# Fitting an antibody to a Streptomyces e9imm peptide

How can one surface meet both oily side chains and negative charge? This site on the e9imm peptide from Streptomyces mixes aromatic and aliphatic groups with acidic residues across helices and loops, so an antibody Fv must bury nonpolar surface without stranding polar groups. Every structure and binding outcome here comes from computational prediction, not measurement.

Target: MMTRGTAVAMVQKIMDGGCADDAEADGLLEALDRGLACPSGYICDLIFWPEGREPTAAEVVEQALTYKHLALRGSGRPVSG

Starting Fv: VH: QVQLVQSGAEVKKPGSSVKVSCKASGGTYSGHLVSWVRQAPGQGLEWMGWIKAYIGETNYAQKFQGRVIITADESSNTAYMELNSLKSEDTAVYYCAKHIGKLRFKKGKRLDELDVIWGQGTMVTVSS VL: DIVLTQTPLSLPVSLGDQASISCRSSQSLLLSNGNNNLHWYLQKPGQSPKLLIYKASNRASGVPDRFSGSGSGTDFTLKISRVEAEDLGVYFCSQSYGGYTITFGAGTKLELK

Predicted structure:
Amino acid sequence: MMTRGTAVAMVQKIMDGGCADDAEADGLLEALDRGLACPSGYICDLIFWPEGREPTAAEVVEQALTYKHLALRGSGRPVSG
Amino acid sequence: QVQLVQSGAEVKKPGSSVKVSCKASGGTYSGHLVSWVRQAPGQGLEWMGWIKAYIGETNYAQKFQGRVIITADESSNTAYMELNSLKSEDTAVYYCAKHIGKLRFKKGKRLDELDVIWGQGTMVTVSS
Amino acid sequence: DIVLTQTPLSLPVSLGDQASISCRSSQSLLLSNGNNNLHWYLQKPGQSPKLLIYKASNRASGVPDRFSGSGSGTDFTLKISRVEAEDLGVYFCSQSYGGYTITFGAGTKLELK
């Protein structure tokens, strides 16, 4: 099970441009999607399409954890502004 | 590449509703932001709203708040736009647009790519 | 909220001409990461819009290098070095800054003299 601290460090590396190439980044993104129980490509989209202001790595992870709770609760999806 | 196919043209009476579908097929990109944009005859582009399909978050333009409902069905890879209480000024071509973002990395540097793929448009004519 | 003002609204050209289209934003579109969330689209007659330039200066896939975008903050320019027949149509700037809203300029019609 991926810890929050590990997830934040991985997201931070991606956001800072710390991956050497696409293969490294894709591996981290895939591991994040699996480790946080998100659909394939979800973490990439959170980084690319933030809500309003640019998020921190911790905020990206928190949003991913929120998806997990909402997906387990069924078809109803939150509206946030 | 990703292709968006929209439902066919519709002729509607004032006061009714229309629901336009937008199905994504193919795909080498991970984006999931879908916008709806309309264009009245001879006019410019007017953004109506968007949806983040994975979390169901929507944002509507003020002009359409209360009349537009944007939804997505992830199992069928289809987004929908429903516009209620139609008036003649709602006569327009309605487009869906998928915003596809990709994080790229070369030589230890992050290089973001963006593409925006548009559907073919759906003509909605509102007349009595 | 963010207003995009395009000039000119009509741009008559001859094939082979250079063309220049301006887009001015009521607010800065510059993000903290140095990117500008200003994009350019071309809508050819009878067609859907297509992305030409994203984030002010990046050509979208398949866009010929005769198209270039420049500018930052509030002032942006699209240039076409040698206009071809396939370039005719209406050009729109668009912004995605400011947290969830998208707006478009009124458009610039590139047409033959």

H: and L: mark the antibody's heavy and light chains, and unprefixed residues belong to the target. Numbering is sequential along each chain. Each round applies swaps to the baseline, the best design so far.

## Round 1

Q: What does H:G101K do in CDR-H3?

A: Predicted affinity falls sharply, and the baseline stays. The glycine lies close against C44, D45, F48 and W49, whereas the lysine variant cannot be placed reliably on the target. There is probably too little room for a long, charged side chain.

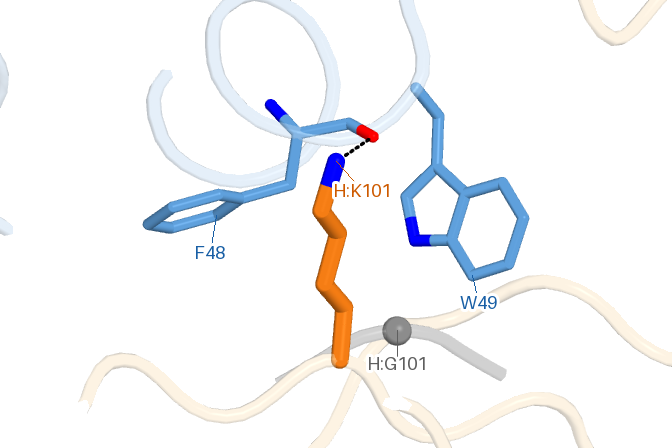
H:G101K near F48 and W49, with the old side chain gray, the new one orange and target residues blue. Dashes in these pictures mark polar contacts in a single prediction; the description keeps to bonds found in a majority of the models.

## Round 2

Q: How does H:G31A + H:D115E + L:G99L fare?

A: Predicted binding is improved, and this becomes the baseline. In CDR-L3, L:L99 rests against W49, where glycine made no lasting contact. H:A31 gives up a faint touch on D45, position H:115 stays out of contact, and H:Y54 gains a hydrogen bond to the S40 backbone. Covering tryptophan with leucine is a plausible source of the gain, though no swap is tested alone.

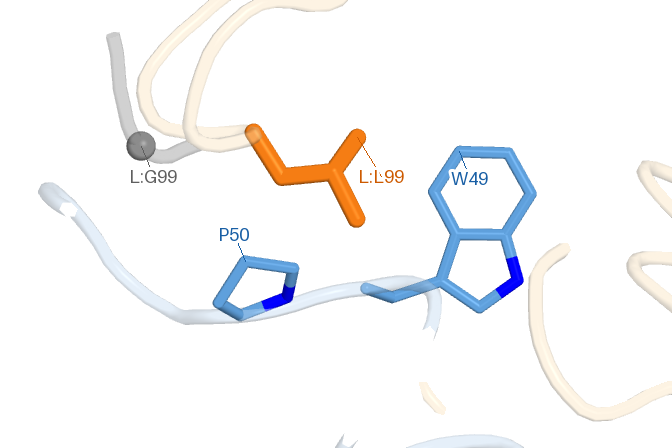
L:G99L near W49 and P50, with the old binder laid onto the new pose.

## Round 3

Q: What follows from H:S30T + H:D112Y + L:L99F?

A: The set is predicted to be severely damaging and is dropped. In the baseline, H:D112 lies against F48 and L:L99 against W49, while H:S30 has no stable partner. The variant's binding mode is uncertain. Larger rings may crowd the target's aromatic pair, but neither can be singled out.

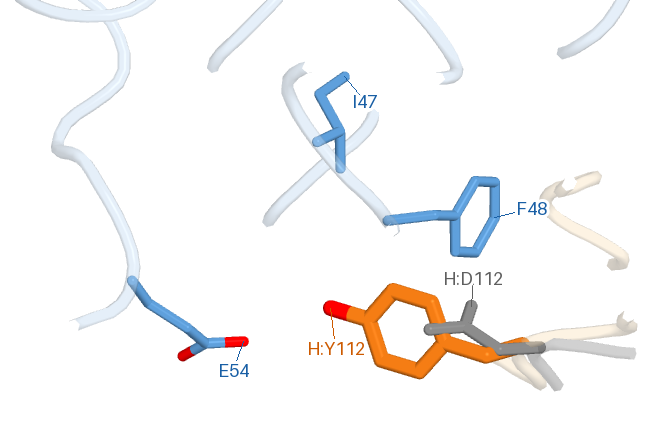
H:D112Y with I47, F48 and E54.

## Round 4

Q: How does H:S30L + H:L114G + L:S32E compare with the baseline?

A: Predicted affinity decreases greatly, so the baseline holds. No dependable complex emerges. Glycine removes the CDR-H3 leucine that covers F48 and W49, and glutamate puts a negative charge where L:S32 hydrogen-bonds to the acidic E54. Either could be costly. H:S30 has no steady contact to lose.

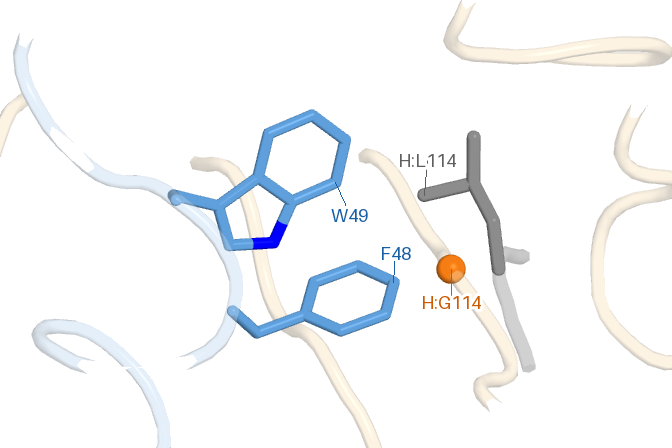
H:L114G beside F48 and W49.

## Round 5

Q: What happens with H:R104K + H:G108I + H:E113R, all in CDR-H3?

A: The combination is computed to be highly unfavorable and is discarded. H:R104 forms salt bridges with D22 and D26, H:G108 skims G17, C19 and A20, and H:E113 grazes F48. The variant has no trustworthy placement. Lysine may span the acids less well, or isoleucine may obstruct the target's loop.

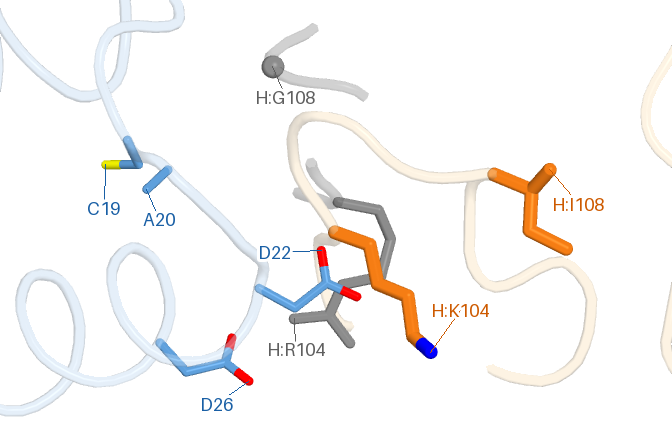
H:R104K and H:G108I with C19, A20, D22 and D26.

## Round 6

Q: What is the effect of H:G101S + H:D112G + L:G98T + L:L99F?

A: Predicted binding is greatly reduced, and nothing carries forward. The model cannot settle on a complex. The swaps disturb H:G101, H:D112 and L:L99 around F48 and W49, as well as L:G98, whose backbone hydrogen-bonds to that of G52. Adding and removing glycines could reshape both CDR3 loops, but the cause is unresolved.

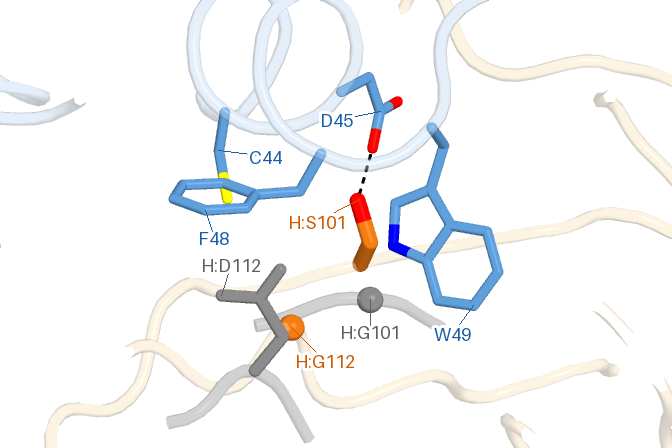
H:G101S and H:D112G with C44, D45, F48 and W49.

## Round 7

Q: Where does H:T28S + H:K102L + H:E113D + L:N33S lead?

A: Predicted affinity decreases, leaving the baseline in place. The swapped positions keep their marginal roles: H:102 near C44 and F48, H:113 near F48, L:33 near E54, and H:28 out of contact. Elsewhere, L:L31 meets E54 and H:I55 leaves L70. These contacts do not clearly explain the decline.

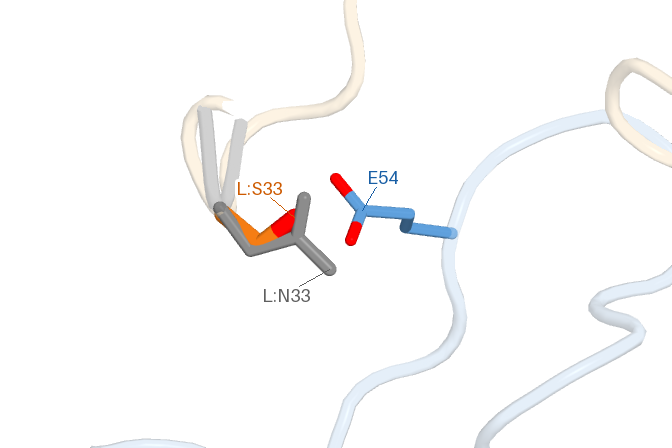
L:N33S beside E54.

## Round 8

Q: How does H:T28D + L:N33R + L:S96G perform?

A: Predicted binding is essentially unchanged, and the baseline is kept. In CDR-L1, L:R33 turns a faint contact with E54 into a salt bridge. However, L:G96 loses serine's light touch on W49, H:Y54 loses its S40 hydrogen bond, and L:K55 leaves F48. Position H:28 remains uninvolved. Gains and losses may cancel.

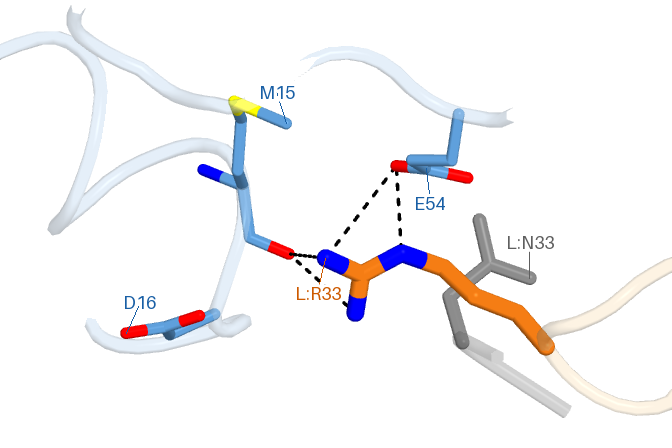
L:N33R with M15, D16 and E54.

## Round 9

Q: What comes of H:S30L + H:K102H + H:R104K + H:L114F?

A: Predicted affinity falls, and the set is dropped. H:K104 keeps the salt bridge to D22 but misses D26, perhaps because lysine lacks arginine's broad guanidinium group. H:F114 still covers F48 and W49, H:H102 brushes F48 but no longer C44, and H:L30 finds no partner. The lost bridge is a likely, unproven contributor.

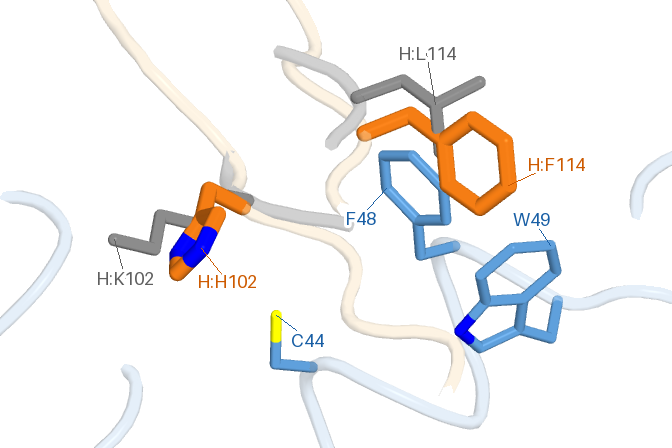
H:L114F and H:K102H with C44, F48 and W49.

## Round 10

Q: What does H:G108L + H:R110W + L:Y100K do?

A: These swaps are predicted to be strongly damaging and are not kept. The resulting complex is too uncertain to read. Tryptophan replaces an arginine that hydrogen-bonds to the M15 backbone, and leucine adds bulk beside G17, C19 and A20. Either might dislodge CDR-H3, while the replaced L:Y100 only skirts E51 and G52.

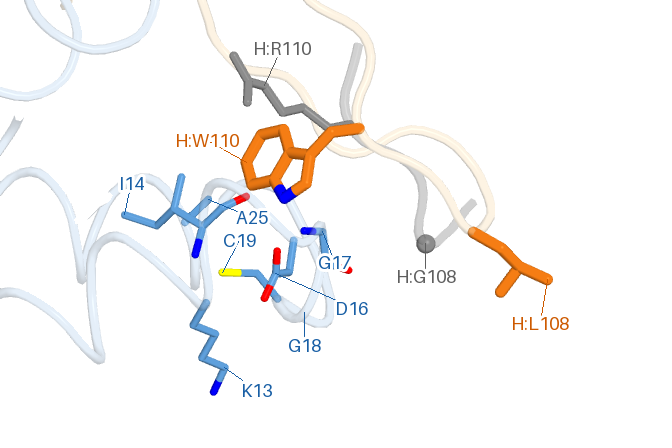
H:R110W and H:G108L near I14, D16, G17 and C19.

## Round 11

Q: How does H:K102R + L:N37L + L:S96T + L:Y100P turn out?

A: Predicted affinity rises, giving a new baseline. L:T96 sits more fully against W49 than serine did, plausibly through its extra methyl group. L:P100 relinquishes faint contacts with E51 and G52, H:R102 grazes only F48, and L:L37 stays uninvolved.

Elsewhere, L:L31 gains R53, while H:I55 leaves L70 and the hydrogen bonds from H:Y54 to S40 and L:S32 to E54 disappear. The credit belongs to the whole set.

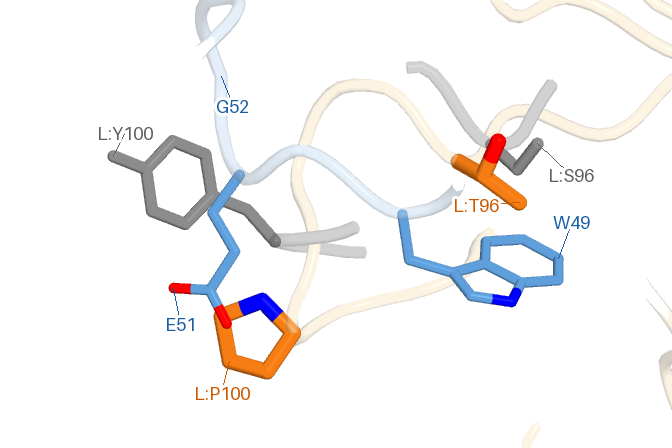
L:S96T and L:Y100P with W49, E51 and G52.

## Round 12

Q: What results from H:R102G + L:S32Y + L:N33Q?

A: Predicted binding is heavily reduced, so the baseline stands. L:N33 hydrogen-bonds to E54, with L:S32 close by, and H:R102 brushes F48. The variant yields no credible arrangement. Tyrosine might crowd the E54 region, or glycine might loosen CDR-H3.

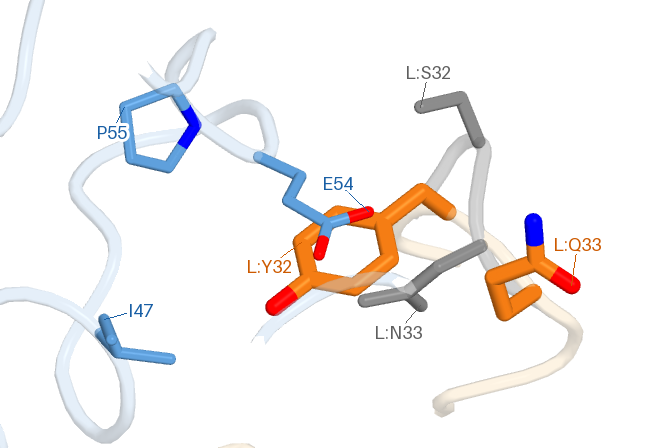
L:S32Y and L:N33Q near I47, E54 and P55, with the variant laid onto the earlier design's pose.

## Round 13

Q: How does the design respond to H:L103K + H:D112P + L:L31Y?

A: The change is computed to be very unfavorable and is set aside. In the baseline, H:L103 nestles against C44 and I47, H:D112 against F48, and L:L31 against R53. The variant's position cannot be established. Burying lysine in a nonpolar patch would be costly, and proline could distort the loop, but neither is tested separately.

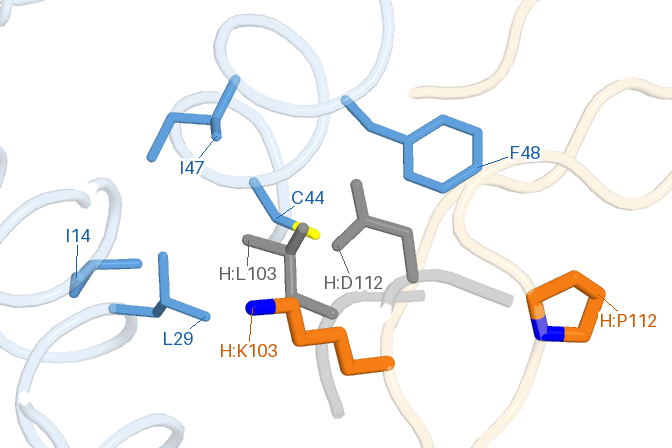
H:L103K and H:D112P near L29, C44, I47 and F48, with the variant laid onto the earlier design's pose.

## Round 14

Q: What does L:N33R do on its own?

A: It is predicted to be advantageous and joins the baseline. Asparagine hydrogen-bonded to E54. Arginine lies along E54 and M15, hydrogen-bonds to the M15 backbone and forms a salt bridge with D16. H:Y54 also settles against D45, and L:L31 against E54.

Length and positive charge appear to suit this acidic gap. The same swap came with different companions and a different baseline in round 8, which may explain why no net benefit appeared there.

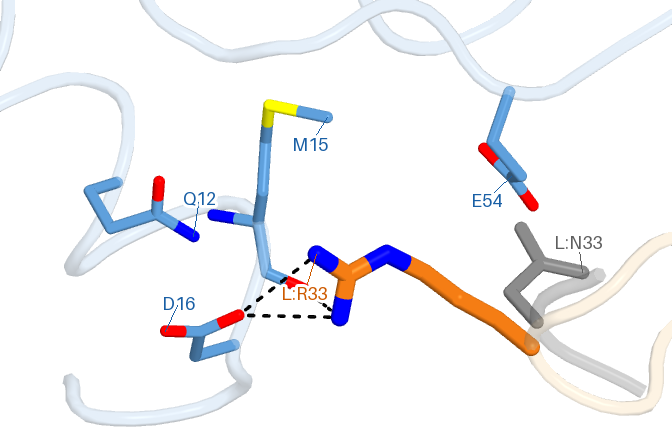
L:N33R with Q12, M15, D16 and E54.

## Round 15

Q: What is the effect of H:I55F in CDR-H2?

A: The swap is predicted to be tolerated, with no clear gain, so the baseline keeps isoleucine. Phenylalanine retains the Y67 contact and also reaches Y42 and L70, while H:Y54 adds a backbone hydrogen bond with Y67. A wider contact surface does not necessarily raise predicted affinity.

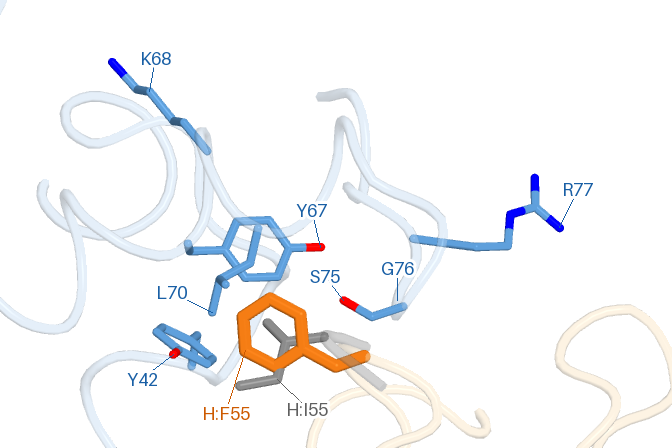
H:I55F with Y42, Y67 and L70.

## Round 16

Q: What about H:I55F + H:G101A + H:R104L?

A: Predicted affinity falls steeply, and the baseline remains. H:L104 touches D22 but cannot form the salt bridges to D22 and D26. H:A101 presses on F48 and W49, and H:F55 contacts only Y67. H:Y54 loses D45 and H:L103 loses L29, despite new polar contacts with S40 and E54.

Since H:I55F alone is neutral, suspicion falls on the lost charge, the added methyl group, or both.

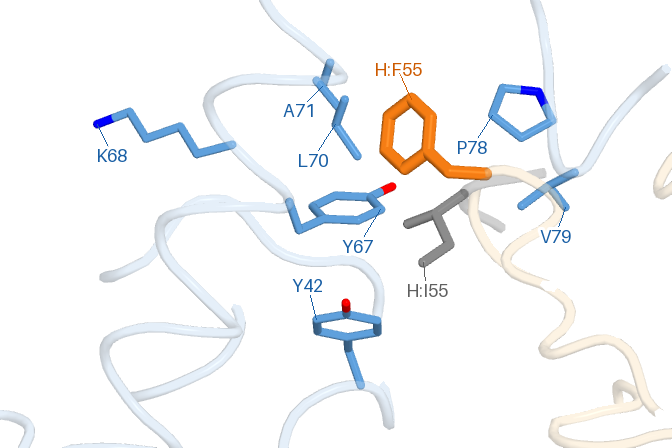
H:I55F with Y42, Y67, L70 and P78.

## Round 17

Q: How does H:Y54H + H:L114A + L:Y97R + L:L99Q fare?

A: Predicted affinity decreases markedly, and the swaps are dropped. H:A114 and L:Q99 both lose W49, retaining F48 and E51 respectively. H:H54 keeps P39 and Y42 and meets Y67, but loses the D45 hydrogen bond. L:R97 lacks tyrosine's hydrogen bonds to the G52 backbone.

Nearby, H:E57 approaches the like-charged E51, and contacts with L29, R53 and the M15 backbone are lost. Uncovering W49 probably contributes, among many losses.

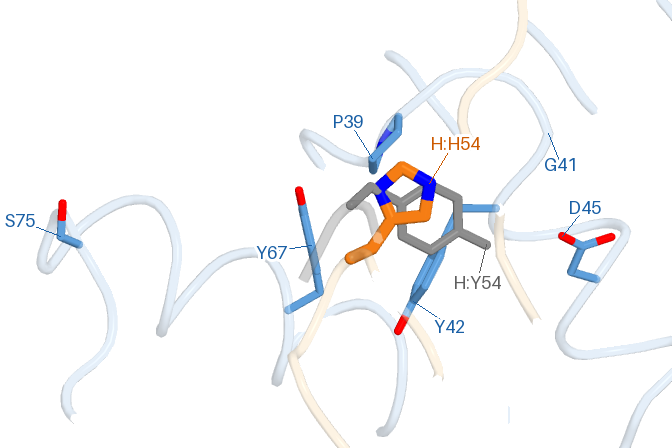
H:Y54H with P39, Y42, D45 and Y67.

## The best design

The round 14 design is best overall, with a confidently modelled interface and much higher predicted affinity than the start. It carries H:G31A + H:K102R + H:D115E + L:N33R + L:N37L + L:S96T + L:G99L + L:Y100P.

Final Fv: VH: QVQLVQSGAEVKKPGSSVKVSCKASGGTYSAHLVSWVRQAPGQGLEWMGWIKAYIGETNYAQKFQGRVIITADESSNTAYMELNSLKSEDTAVYYCAKHIGRLRFKKGKRLDELEVIWGQGTMVTVSS VL: DIVLTQTPLSLPVSLGDQASISCRSSQSLLLSRGNNLLHWYLQKPGQSPKLLIYKASNRASGVPDRFSGSGSGTDFTLKISRVEAEDLGVYFCSQTYGLPTITFGAGTKLELK

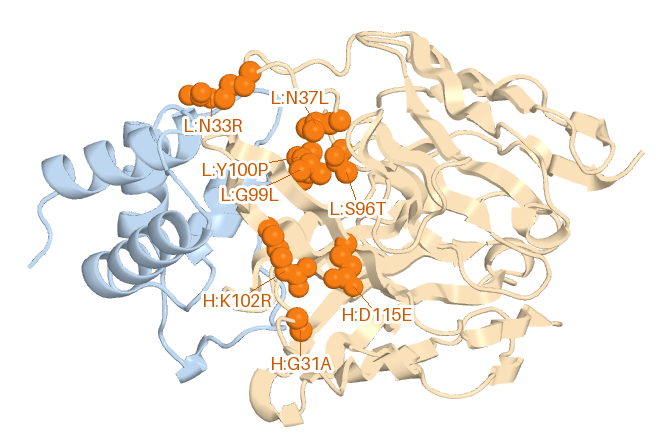
The whole final complex, with the target pale blue, the binder pale orange and side chains that differ from the start as orange spheres.

## What this target wants

The predictions favor nonpolar cover for F48 and W49. H:L114 spans both, H:L33, H:H99, L:T96 and L:L99 surround W49, and H:D112 borders F48. H:L103 fills the patch formed by L29, C44, I47 and F48, while the ring of H:F105, never varied, lies among I14, C19 and A25.

Around this core, they favor arginine: H:R104 for D22 and D26, L:R33 for D16 and the M15 backbone, and H:R110 for that same backbone. H:K52 pairs with E51, H:Y54 offers a ring to P39 and Y42 and a hydrogen bond to D45, and L:Y97 engages the G52 backbone.

The predictions argue most directly against lysine in place of H:G101. With less certainty, because the swaps come in groups, they also disfavor enlarging H:G108, replacing H:R104 or H:D112, shrinking H:L114, and putting polar side chains at H:103 or L:99.